Side-chain choices in a minibinder for NADH-quinone oxidoreductase subunit C

The surface that this binder covered on bacterial NADH-quinone oxidoreductase subunit C ran from the face of a beta sheet, across a helical patch, to a long stretch of loop. It mixed hydrophobic and aromatic side chains with acidic groups and exposed backbone. All structures and binding effects described here were predicted by computation, and none was measured.

Target sequence: MTEEKKRPEEHSASLANQMPEDPRLTEAKRYCEEIVTLLKETFGETVIVDASVQKNMYYAPMLTVQSEKIADVARFLRDDPRTRFDFLNDLHGIDMKETLDVFYFLQSFTTGRFLALKVRAHRDAPHVPSVTSVWPTADWQEREAYDLLGIIFDGHPNLKRILLPEDWEGHPLRKDYVQYDEGV

Starting binder sequence: DSRREYIRMFISVLREFREDYDESEEKKEKYKSMFKNLKKEYYERFNNDELDKILDNLLDEFELIARIFKDN

Backbone model:
Amino acid sequence: MTEEKKRPEEHSASLANQMPEDPRLTEAKRYCEEIVTLLKETFGETVIVDASVQKNMYYAPMLTVQSEKIADVARFLRDDPRTRFDFLNDLHGIDMKETLDVFYFLQSFTTGRFLALKVRAHRDAPHVPSVTSVWPTADWQEREAYDLLGIIFDGHPNLKRILLPEDWEGHPLRKDYVQYDEGV
Amino acid sequence: DSRREYIRMFISVLREFREDYDESEEKKEKYKSMFKNLKKEYYERFNNDELDKILDNLLDEFELIARIFKDN
């Protein structure tokens, strides 16, 4: 008789060990490893700080990149025939308390792939190289992250507020921001 | 200045959205509805096409951030 009858809990664990992983996740992990290897071969082992797969974002790899290298990495990913990430879907800042992070969501119309990048900047010196020289559409999104979070994009051609008035004090999407309450 | 008051209201809704990003879909829809209503009201009063576009993009970005936090 089958093992399932005798020890259901053990058979459930054994059956789970035998069940194939979702093929989409298996392929996504393989692709993630390929991109990580390519970037490390090109920029050195330390260029990739962390890597994972984002099931809710088209199974795209999420790569945390050494922040000082982001513009060079971005340019390589756009231009290299194996990657051809020619479209920046999204760029936005996130306050993670200990760091201010920048998230990039990329797409290749040539390969049909998606890729997410993230960099971490220090709260006290939140400088990140601009990627406007790689994708011009980054212009407004970098201004937005500067405006609301105070992230400074080095090399941006015109880094100034885009939503808030120029005389607004502070960066209101920072977690430690105190909103001035004048009786609204 | 009523423009500054609208901007304060936009910021307030966005901060609530971010603080409650892992809450129910009903609560997220409430914040989205509040933001869209403010955006419509502001546009009707000030007719600023560029700001209206920026506000659309901003709301889309917050939905993406909420997805990222949910996965991570």
């Amino acid at each position: 008789m089958t093992e399932e009858k005798k020890r259901p809990e053990e058979h459930s664990a054994s059956l789970a060990n035998q069940m194939p992983e979702d093929p989409r996740l298996t392929e996504a992990k393989r692709y993630c490893e390929e991109i990580v290897t390519l970037l490390k071969e090109t920029f050195g082992e330390t260029v990739i700080v962390d890597a994972s797969v984002q099931k809710n974002m088209y199974y795209a790899p999420m790569l945390t990149v050494q922040s000082e290298k982001i513009a060079d990495v971005a340019r390589f990913l756009r231009d290299d025939p194996r990657t051809r990430f020619d479209f920046l879907n999204d760029l936005h800042g996130i306050d993670m308390k200990e760091t201010l992070d920048v998230f990039y969501f990329l797409q290749s119309f040539t390969t049909g792939r998606f890729l997410a990048l993230k960099v971490r900047a220090h709260r006290d010196a939140p400088h990140v190289p601009s990627v406007t020289s790689v994708w011009p559409t980054a212009d407004w999104q970098e201004r937005e992250a500067y405006d609301l979070l105070g992230i400074i994009f080095d090399g941006h051609p015109n880094l100034k507020r885009i939503l808030l008035p120029e005389d607004w004090e502070g960066h209101p999407l920072r977690k430690d921001y105190v909103q001035y309450d004048e009786g609204v | 200045d009523s423009r500054r008051e609208y901007i304060r209201m936009f910021i307030s809704v966005l901060r609530e959205f971010r603080e409650d990003y892992d809450e129910s879909e009903e609560k997220k829809e409430k914040y989205k509805s509040m933001f869209k209503n403010l955006k419509k009201e502001y546009y009707e009063r000030f007719n600023n096409d560029e700001l209206d576009k920026i506000l659309d993009n901003l709301l889309d970005e917050f939905e993406l951030i909420a997805r990222i936090f949910k996965d991570n």

The 72-residue binder laid helix 1 along the target's loop around Trp168 and Pro172, while helix 3 reached from the target's Leu163, past Glu144, to His92 and Phe103 in the sheet. A script chose the substitutions, and each candidate was built from and compared with the best design so far. Below, residues numbered above 72 belong to the target, and lower numbers belong to the binder unless marked otherwise.

1. R4Y+R15T+L58I changed Arg4, which formed a salt bridge with Asp167 and lay against Trp168; Arg15, which hydrogen-bonded to the backbone of Pro172, Arg174 and Tyr177; and Leu58, which touched Glu144 and Leu148. The candidate was a far poorer predicted binder and could not be placed reliably on the target. Losing two arginine anchors was a plausible cause, though the branched isoleucine may also have fitted badly.

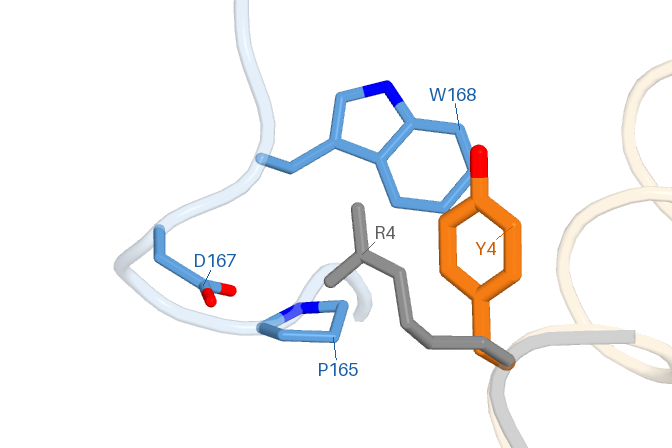
R4Y is laid onto the earlier design's pose, with the old side chain gray, the new one orange, and target Pro165, Asp167 and Trp168 blue. The close-ups each come from a single predicted structure, whose polar contacts are dashed; the description keeps to bonds found in a majority of the models.

2. I11S+I54L+F69M altered three hydrophobic contacts: Ile11 with Leu164 and Pro172, Ile54 with Ile162, and Phe69 with Ile94 and Met96. A large predicted loss followed, with no dependable binding arrangement. Serine was probably too small and polar for the nonpolar patch under Ile11, but its effect was not isolated.

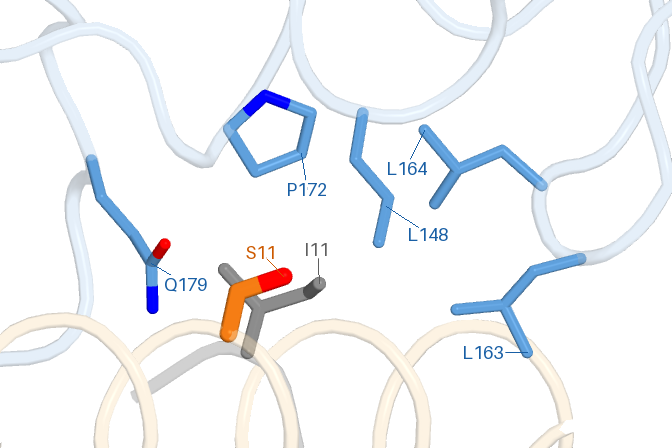
I11S is shown with target Leu163, Leu164 and Pro172.

3. In R18Y+I65V+D71L, Arg18 had touched Leu173, Ile65 had rested on His92 and Ile94, and Asp71 had hydrogen-bonded to the target's Asn56. Predicted binding was essentially unchanged, and the starting design stayed. Val65 kept both partners, Tyr18 only grazed Ile94, and Leu71 lost touch with the target. New contacts elsewhere, including Ile54 with Trp140, may have offset the losses.

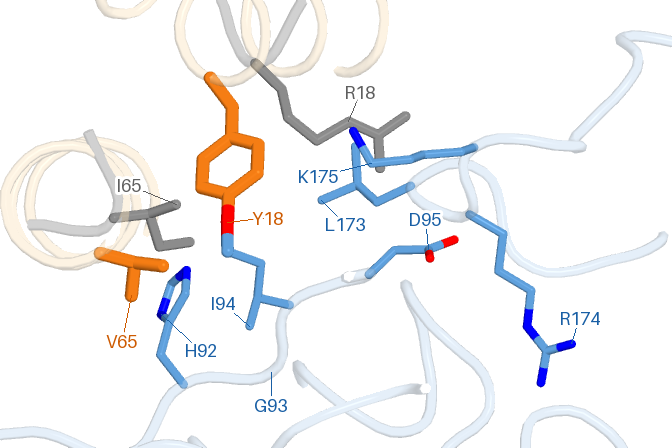
I65V and R18Y appear beside target His92, Ile94 and Leu173.

4. R8E+E63K reversed two charges. Arg8 had leaned on Trp168 and made a backbone hydrogen bond with Gln179, whereas Glu63 had no lasting target contact. The modelled interface deteriorated. Glu8 still reached Trp168 but lacked the hydrogen bond, Ile7 slipped off Trp168, and Lys63 found no partner. An acid at position 8 may have suited this loop poorly, since it already carried Asp181 and Glu182.

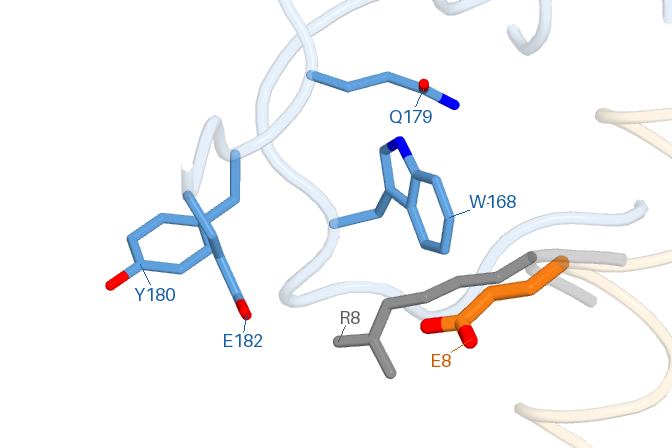
R8E is drawn with target Trp168, Gln179 and Glu182.

5. L55F+E61L+L64D replaced Leu55, which brushed Leu163; Glu61, which touched His92 close to the like charge of Glu144; and Leu64, which lay against the target's Met57, Asp90 and Phe103. This was a poorer predicted binder. Phe55 still only brushed Leu163 and Leu61 met His92 and Ile94, but Asp64 traded packing for a negative charge beside Asp90. That likely repulsion may explain why the binder shifted and Arg15 lost hydrogen bonds.

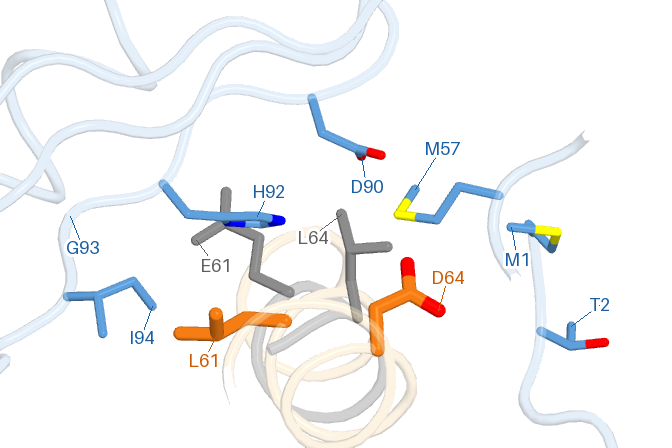
L64D and E61L are shown near target Met57, Asp90, His92 and Ile94.

6. L51S+E61S+I68R involved Leu51, which sat on Leu163, Glu61 beside His92, and Ile68, which sat on Phe103. The result was a predicted loss. Ser51 no longer held the target, Ser61 just reached Glu144, and Arg68 stayed on Phe103 while the binder shifted. Making two hydrophobic contact residues polar was a likely cost.

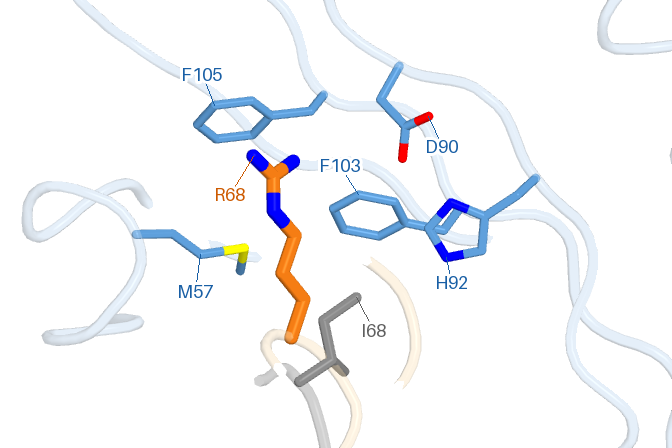
I68R appears with target Met57, His92 and Phe103.

7. Of the residues changed in E5I+I7T+K53F, only Ile7 had a steady hold on the target, at Pro165 and Trp168. The candidate came out as a poorer predicted binder. Thr7 touched Leu164 and Trp168, Phe53 gained Trp140, and Ile5 remained free. Threonine may have covered the nonpolar loop less well, although the contacts gave no clear explanation.

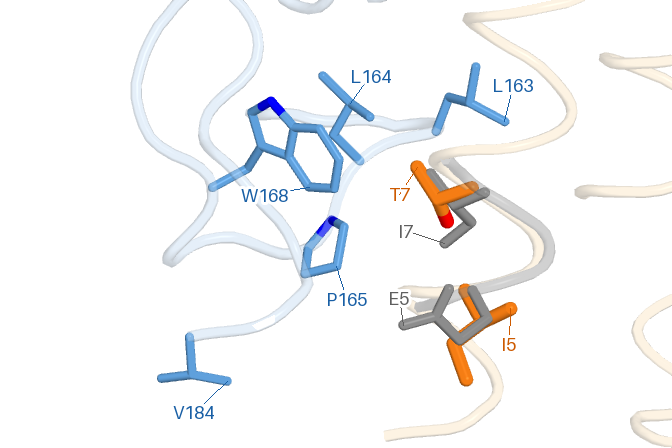
I7T and E5I are drawn with target Leu164, Pro165 and Trp168.

8. I7P+R18E+I68H changed Ile7 at Pro165 and Trp168, Arg18 at Leu173, and Ile68 at Phe103. The modelled interface deteriorated sharply. Pro7 and His68 kept the old partners and Glu18 even formed a salt bridge with Lys175, but Leu58 lost Leu148 and other helix 3 contacts fell away. Proline lacks the backbone hydrogen that a helix uses, so strain in helix 1 was one possible cause.

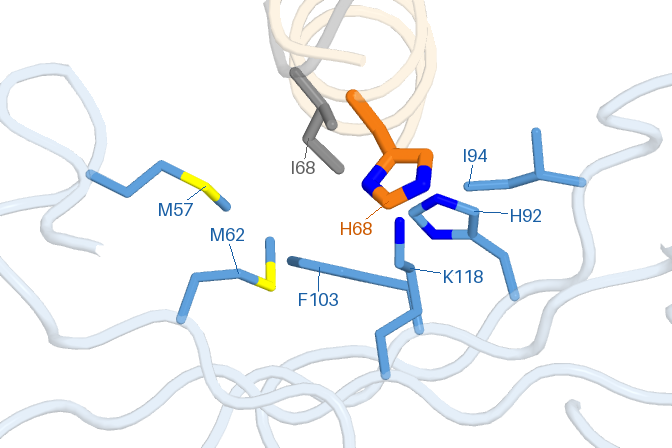
I68H is shown among target Met62, Ile94 and Phe103.

9. R4W+I65F+I68M replaced Arg4, the partner of Asp167 and Trp168, together with Ile65 on His92 and Ile94 and Ile68 on Phe103. The predicted loss was large, and the binder's position became uncertain. Tryptophan could not supply the salt bridge, and phenylalanine may have crowded the sheet.

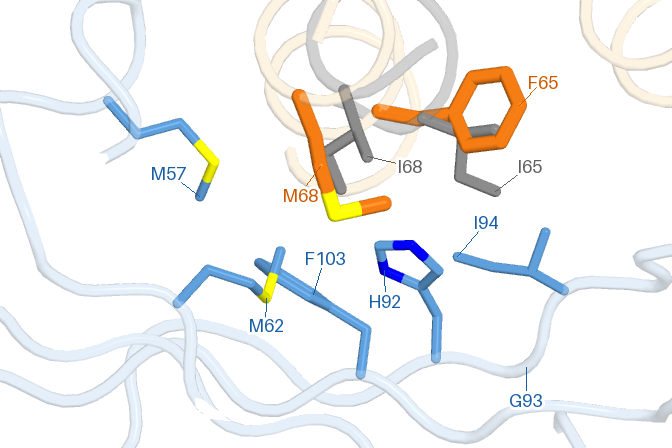
I68M and I65F appear beside target His92, Ile94 and Phe103.

10. I68F alone enlarged the residue resting on Phe103. Predicted binding held level, so the substitution was not kept. Phe68 reached the target's Gln54, Met57, Met62 and Phe105 as well as Phe103. The site apparently had room for a ring, but touching more residues brought no evident benefit.

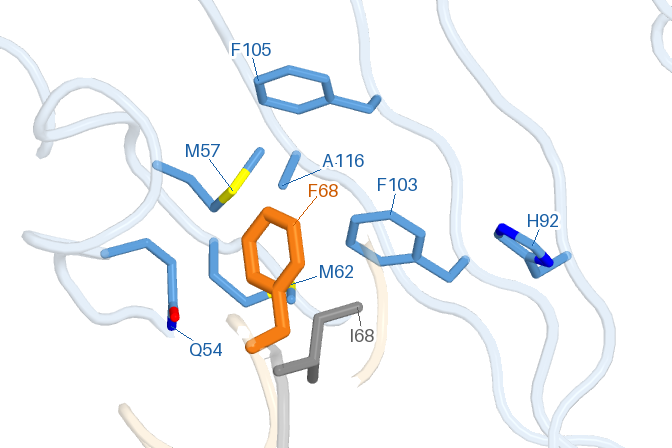
I68F is drawn with target Gln54, Met57, Met62, Phe103 and Phe105.

11. K53T+E61K changed Lys53, which had no regular partner, and Glu61, which lay on His92 near Glu144. It gave a poorer predicted binder. Yet Lys61 formed salt bridges with Asp90 and Glu144 and a hydrogen bond to the Leu91 backbone, while Thr53 stayed free and Asp71 lost its packing against the target's Asn56. These contacts did not readily explain the loss; stripping water from the lysine may have cost more than its pairing returned.

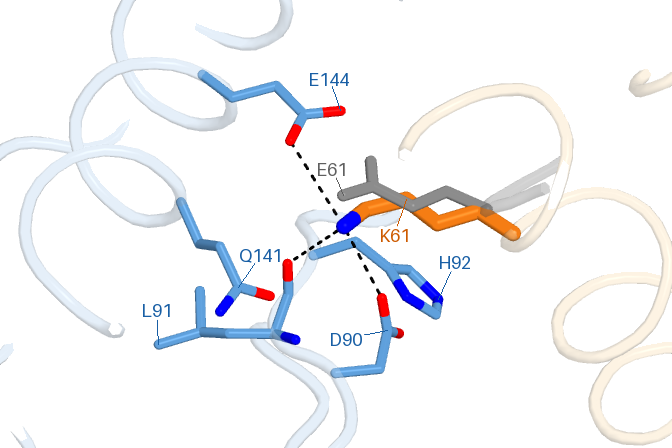
E61K is shown with target Asp90, Leu91, His92 and Glu144.

12. I11Y+L58R put larger side chains in place of Ile11, on Leu164 and Pro172, and Leu58, on Glu144 and Leu148. A large predicted loss resulted, without a trustworthy placement of the binder. Either site may have been too tight for its new residue, whatever attraction Glu144 offered an arginine.

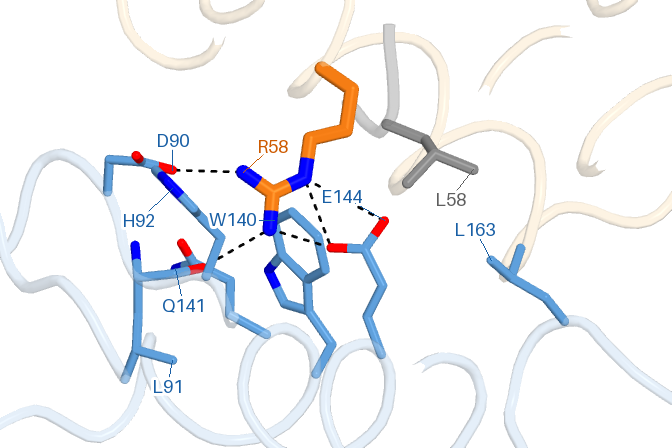
L58R appears near target Trp140, Glu144 and Leu163.

13. L58G+L64F removed the side chain covering Glu144 and Leu148 and enlarged the one against the target's Met57, Asp90 and Phe103. The candidate was a much poorer predicted binder, with no settled position on the target. Glycine probably left a gap and loosened helix 3, though Phe64 could have contributed.

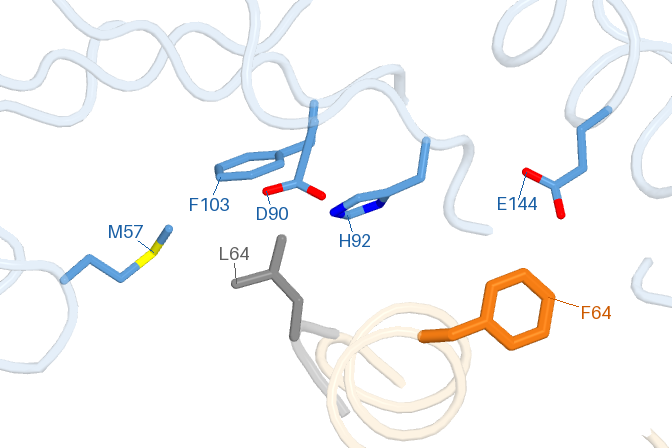
L64F is laid onto the earlier design's pose beside target Met57, Asp90 and Phe103.

14. N57H changed Asn57, a helix 3 residue without a steady target contact. The modelled interface improved, and this became the best design so far. His57 nestled against His92, Trp140, Gln141 and Glu144, hydrogen-bonding to the last two and to the Leu91 backbone. Ile54 also gained Trp140, while Leu64 left Asp90. As the only substitution, N57H earned the credit, probably because a ring that can both donate and accept hydrogen bonds suited this partly aromatic, partly polar site.

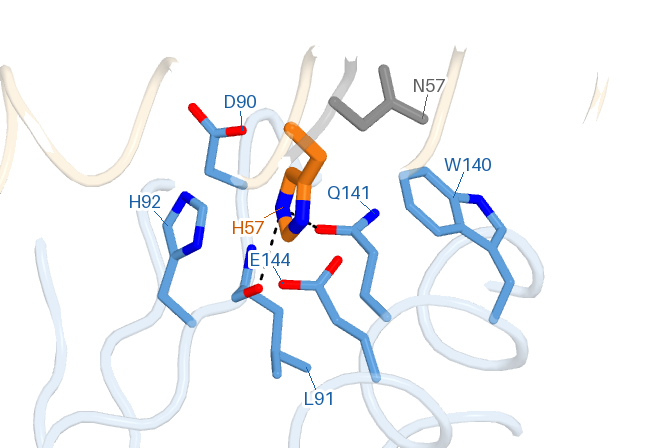
N57H is drawn with target Leu91, His92, Trp140, Gln141 and Glu144.

15. R18Y+I54T+E61S was made on the His57 design, where Arg18 touched Ile94 and bonded to the Leu173 backbone, Ile54 contacted Trp140, Glu144 and Ile162, and Glu61 lay on His92. The outcome was a predicted loss. Tyr18 met Leu173 and Ser61 hydrogen-bonded to His92, but Thr54 retained only Glu144. Its lost hydrophobic packing seemed the likeliest cause, despite a new salt bridge from Glu50 to Arg143.

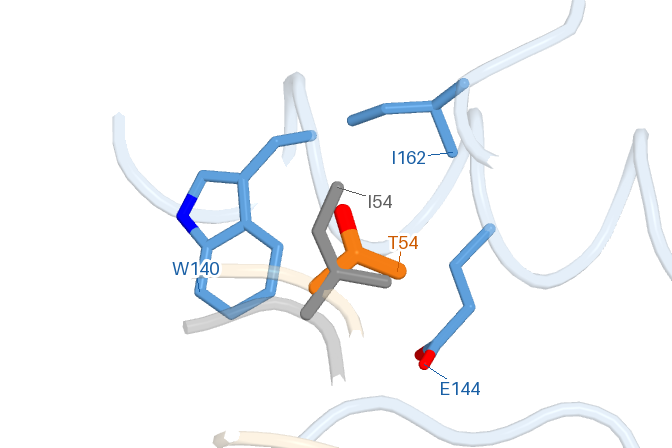
I54T is shown with target Trp140, Glu144 and Ile162.

16. L64V+R67M replaced Leu64, then against the target's Met57, His92 and Phe103, and Arg67, against the target's Asn56. The pair made a better predicted binder and was carried forward. Val64 kept His92 and Phe103, while Met67 covered the target's Asn56 and Met57. Methionine may have taken over the nonpolar surface that the shorter valine vacated, but neither substitution was tested alone.

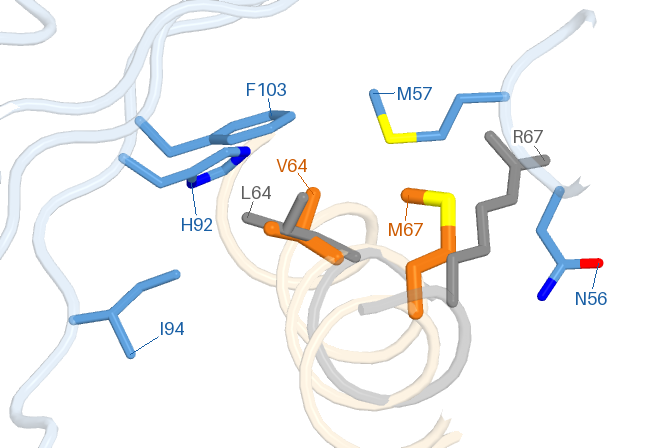
L64V and R67M appear with target Asn56, Met57, His92 and Phe103.

17. E19R+L51I+E61S changed Glu19, which had no lasting contact; Leu51, on Leu163; and Glu61, which by now only skimmed His92, Gly93, Ile94 and Leu173. A predicted gain followed, and all three were kept. Arg19 lightly touched Lys175, Ile51 retained Leu163, and Ser61 settled on His92. Arg18 left Leu173 for a backbone hydrogen bond with Lys175, and Tyr21 engaged Lys175 and the Asp95 backbone. These neighbours may have supplied the gain. E61S had also appeared in two predicted losses, so it could not be credited by itself.

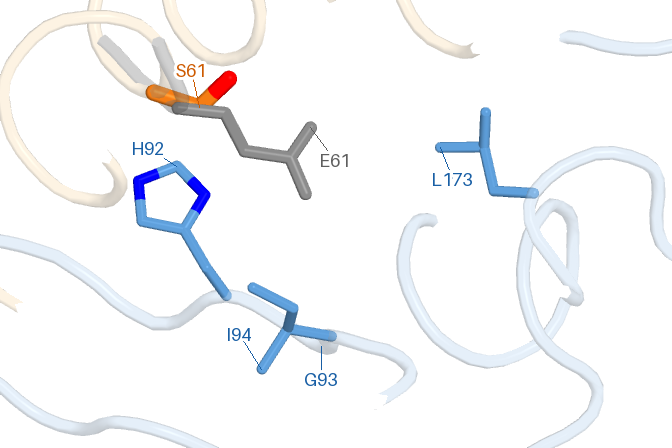
E61S is drawn beside target His92, Gly93, Ile94 and Leu173.

18. D22E+I68M altered Asp22, a loop residue with no regular target partner, and Ile68 on Phe103. There was no appreciable predicted change, and the pair was not adopted. Glu22 remained free, and Met68 added the target's Met62 and Ile94. As with phenylalanine, a longer reach at position 68 appeared to add little.

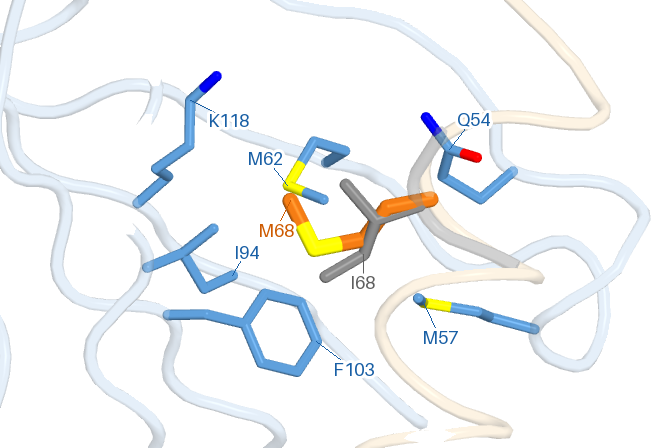
I68M is shown among target Met62, Ile94 and Phe103.

The best design overall was candidate 17, carrying E19R+L51I+N57H+E61S+L64V+R67M. It was a far better predicted binder than the starting design, and its interface was modelled with confidence.

Final binder sequence: DSRREYIRMFISVLREFRRDYDESEEKKEKYKSMFKNLKKEYYERFNNDEIDKILDHLLDSFEVIAMIFKDN

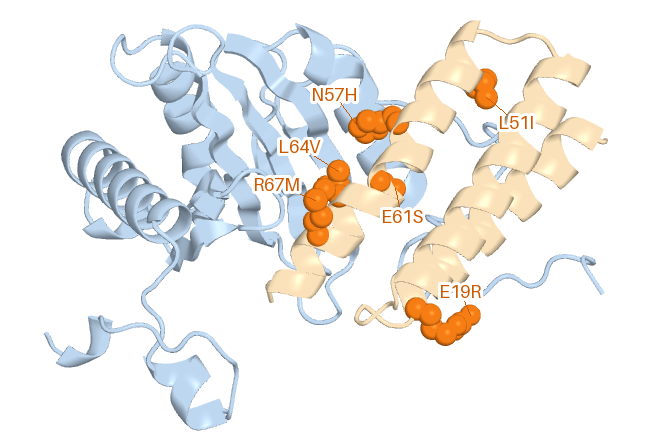
The whole final complex is shown with the target pale blue, the binder pale orange, and side chains that differ from the start as orange spheres.

Along the target's loop, the predictions favored keeping helix 1's mix of arginines and aliphatic residues: Arg4 for Asp167, Arg8 for Trp168, Asp181 and Glu182, Arg15 for exposed backbone, and Ile7 and Ile11 for the nonpolar patches. On helix 3 they favored aliphatic side chains at 51, 54 and 58 and, most clearly, histidine at 57, where packing and hydrogen bonding came together. Over the sheet and its neighbouring loops they favored a hydrophobic face of Val64, Ile65, Met67, Ile68 and Phe69, with serine acceptable at 61 and no advantage from phenylalanine or methionine at 68.

The predictions argued against polar replacements for those hydrophobic contacts, acids at 8 or 64 near the target's own acids, and proline or glycine within the contacting helices. Every candidate that changed Arg4, Ile11 or Leu58 suffered a large predicted loss. Because these warnings came from combined substitutions, the share of each position remained an inference.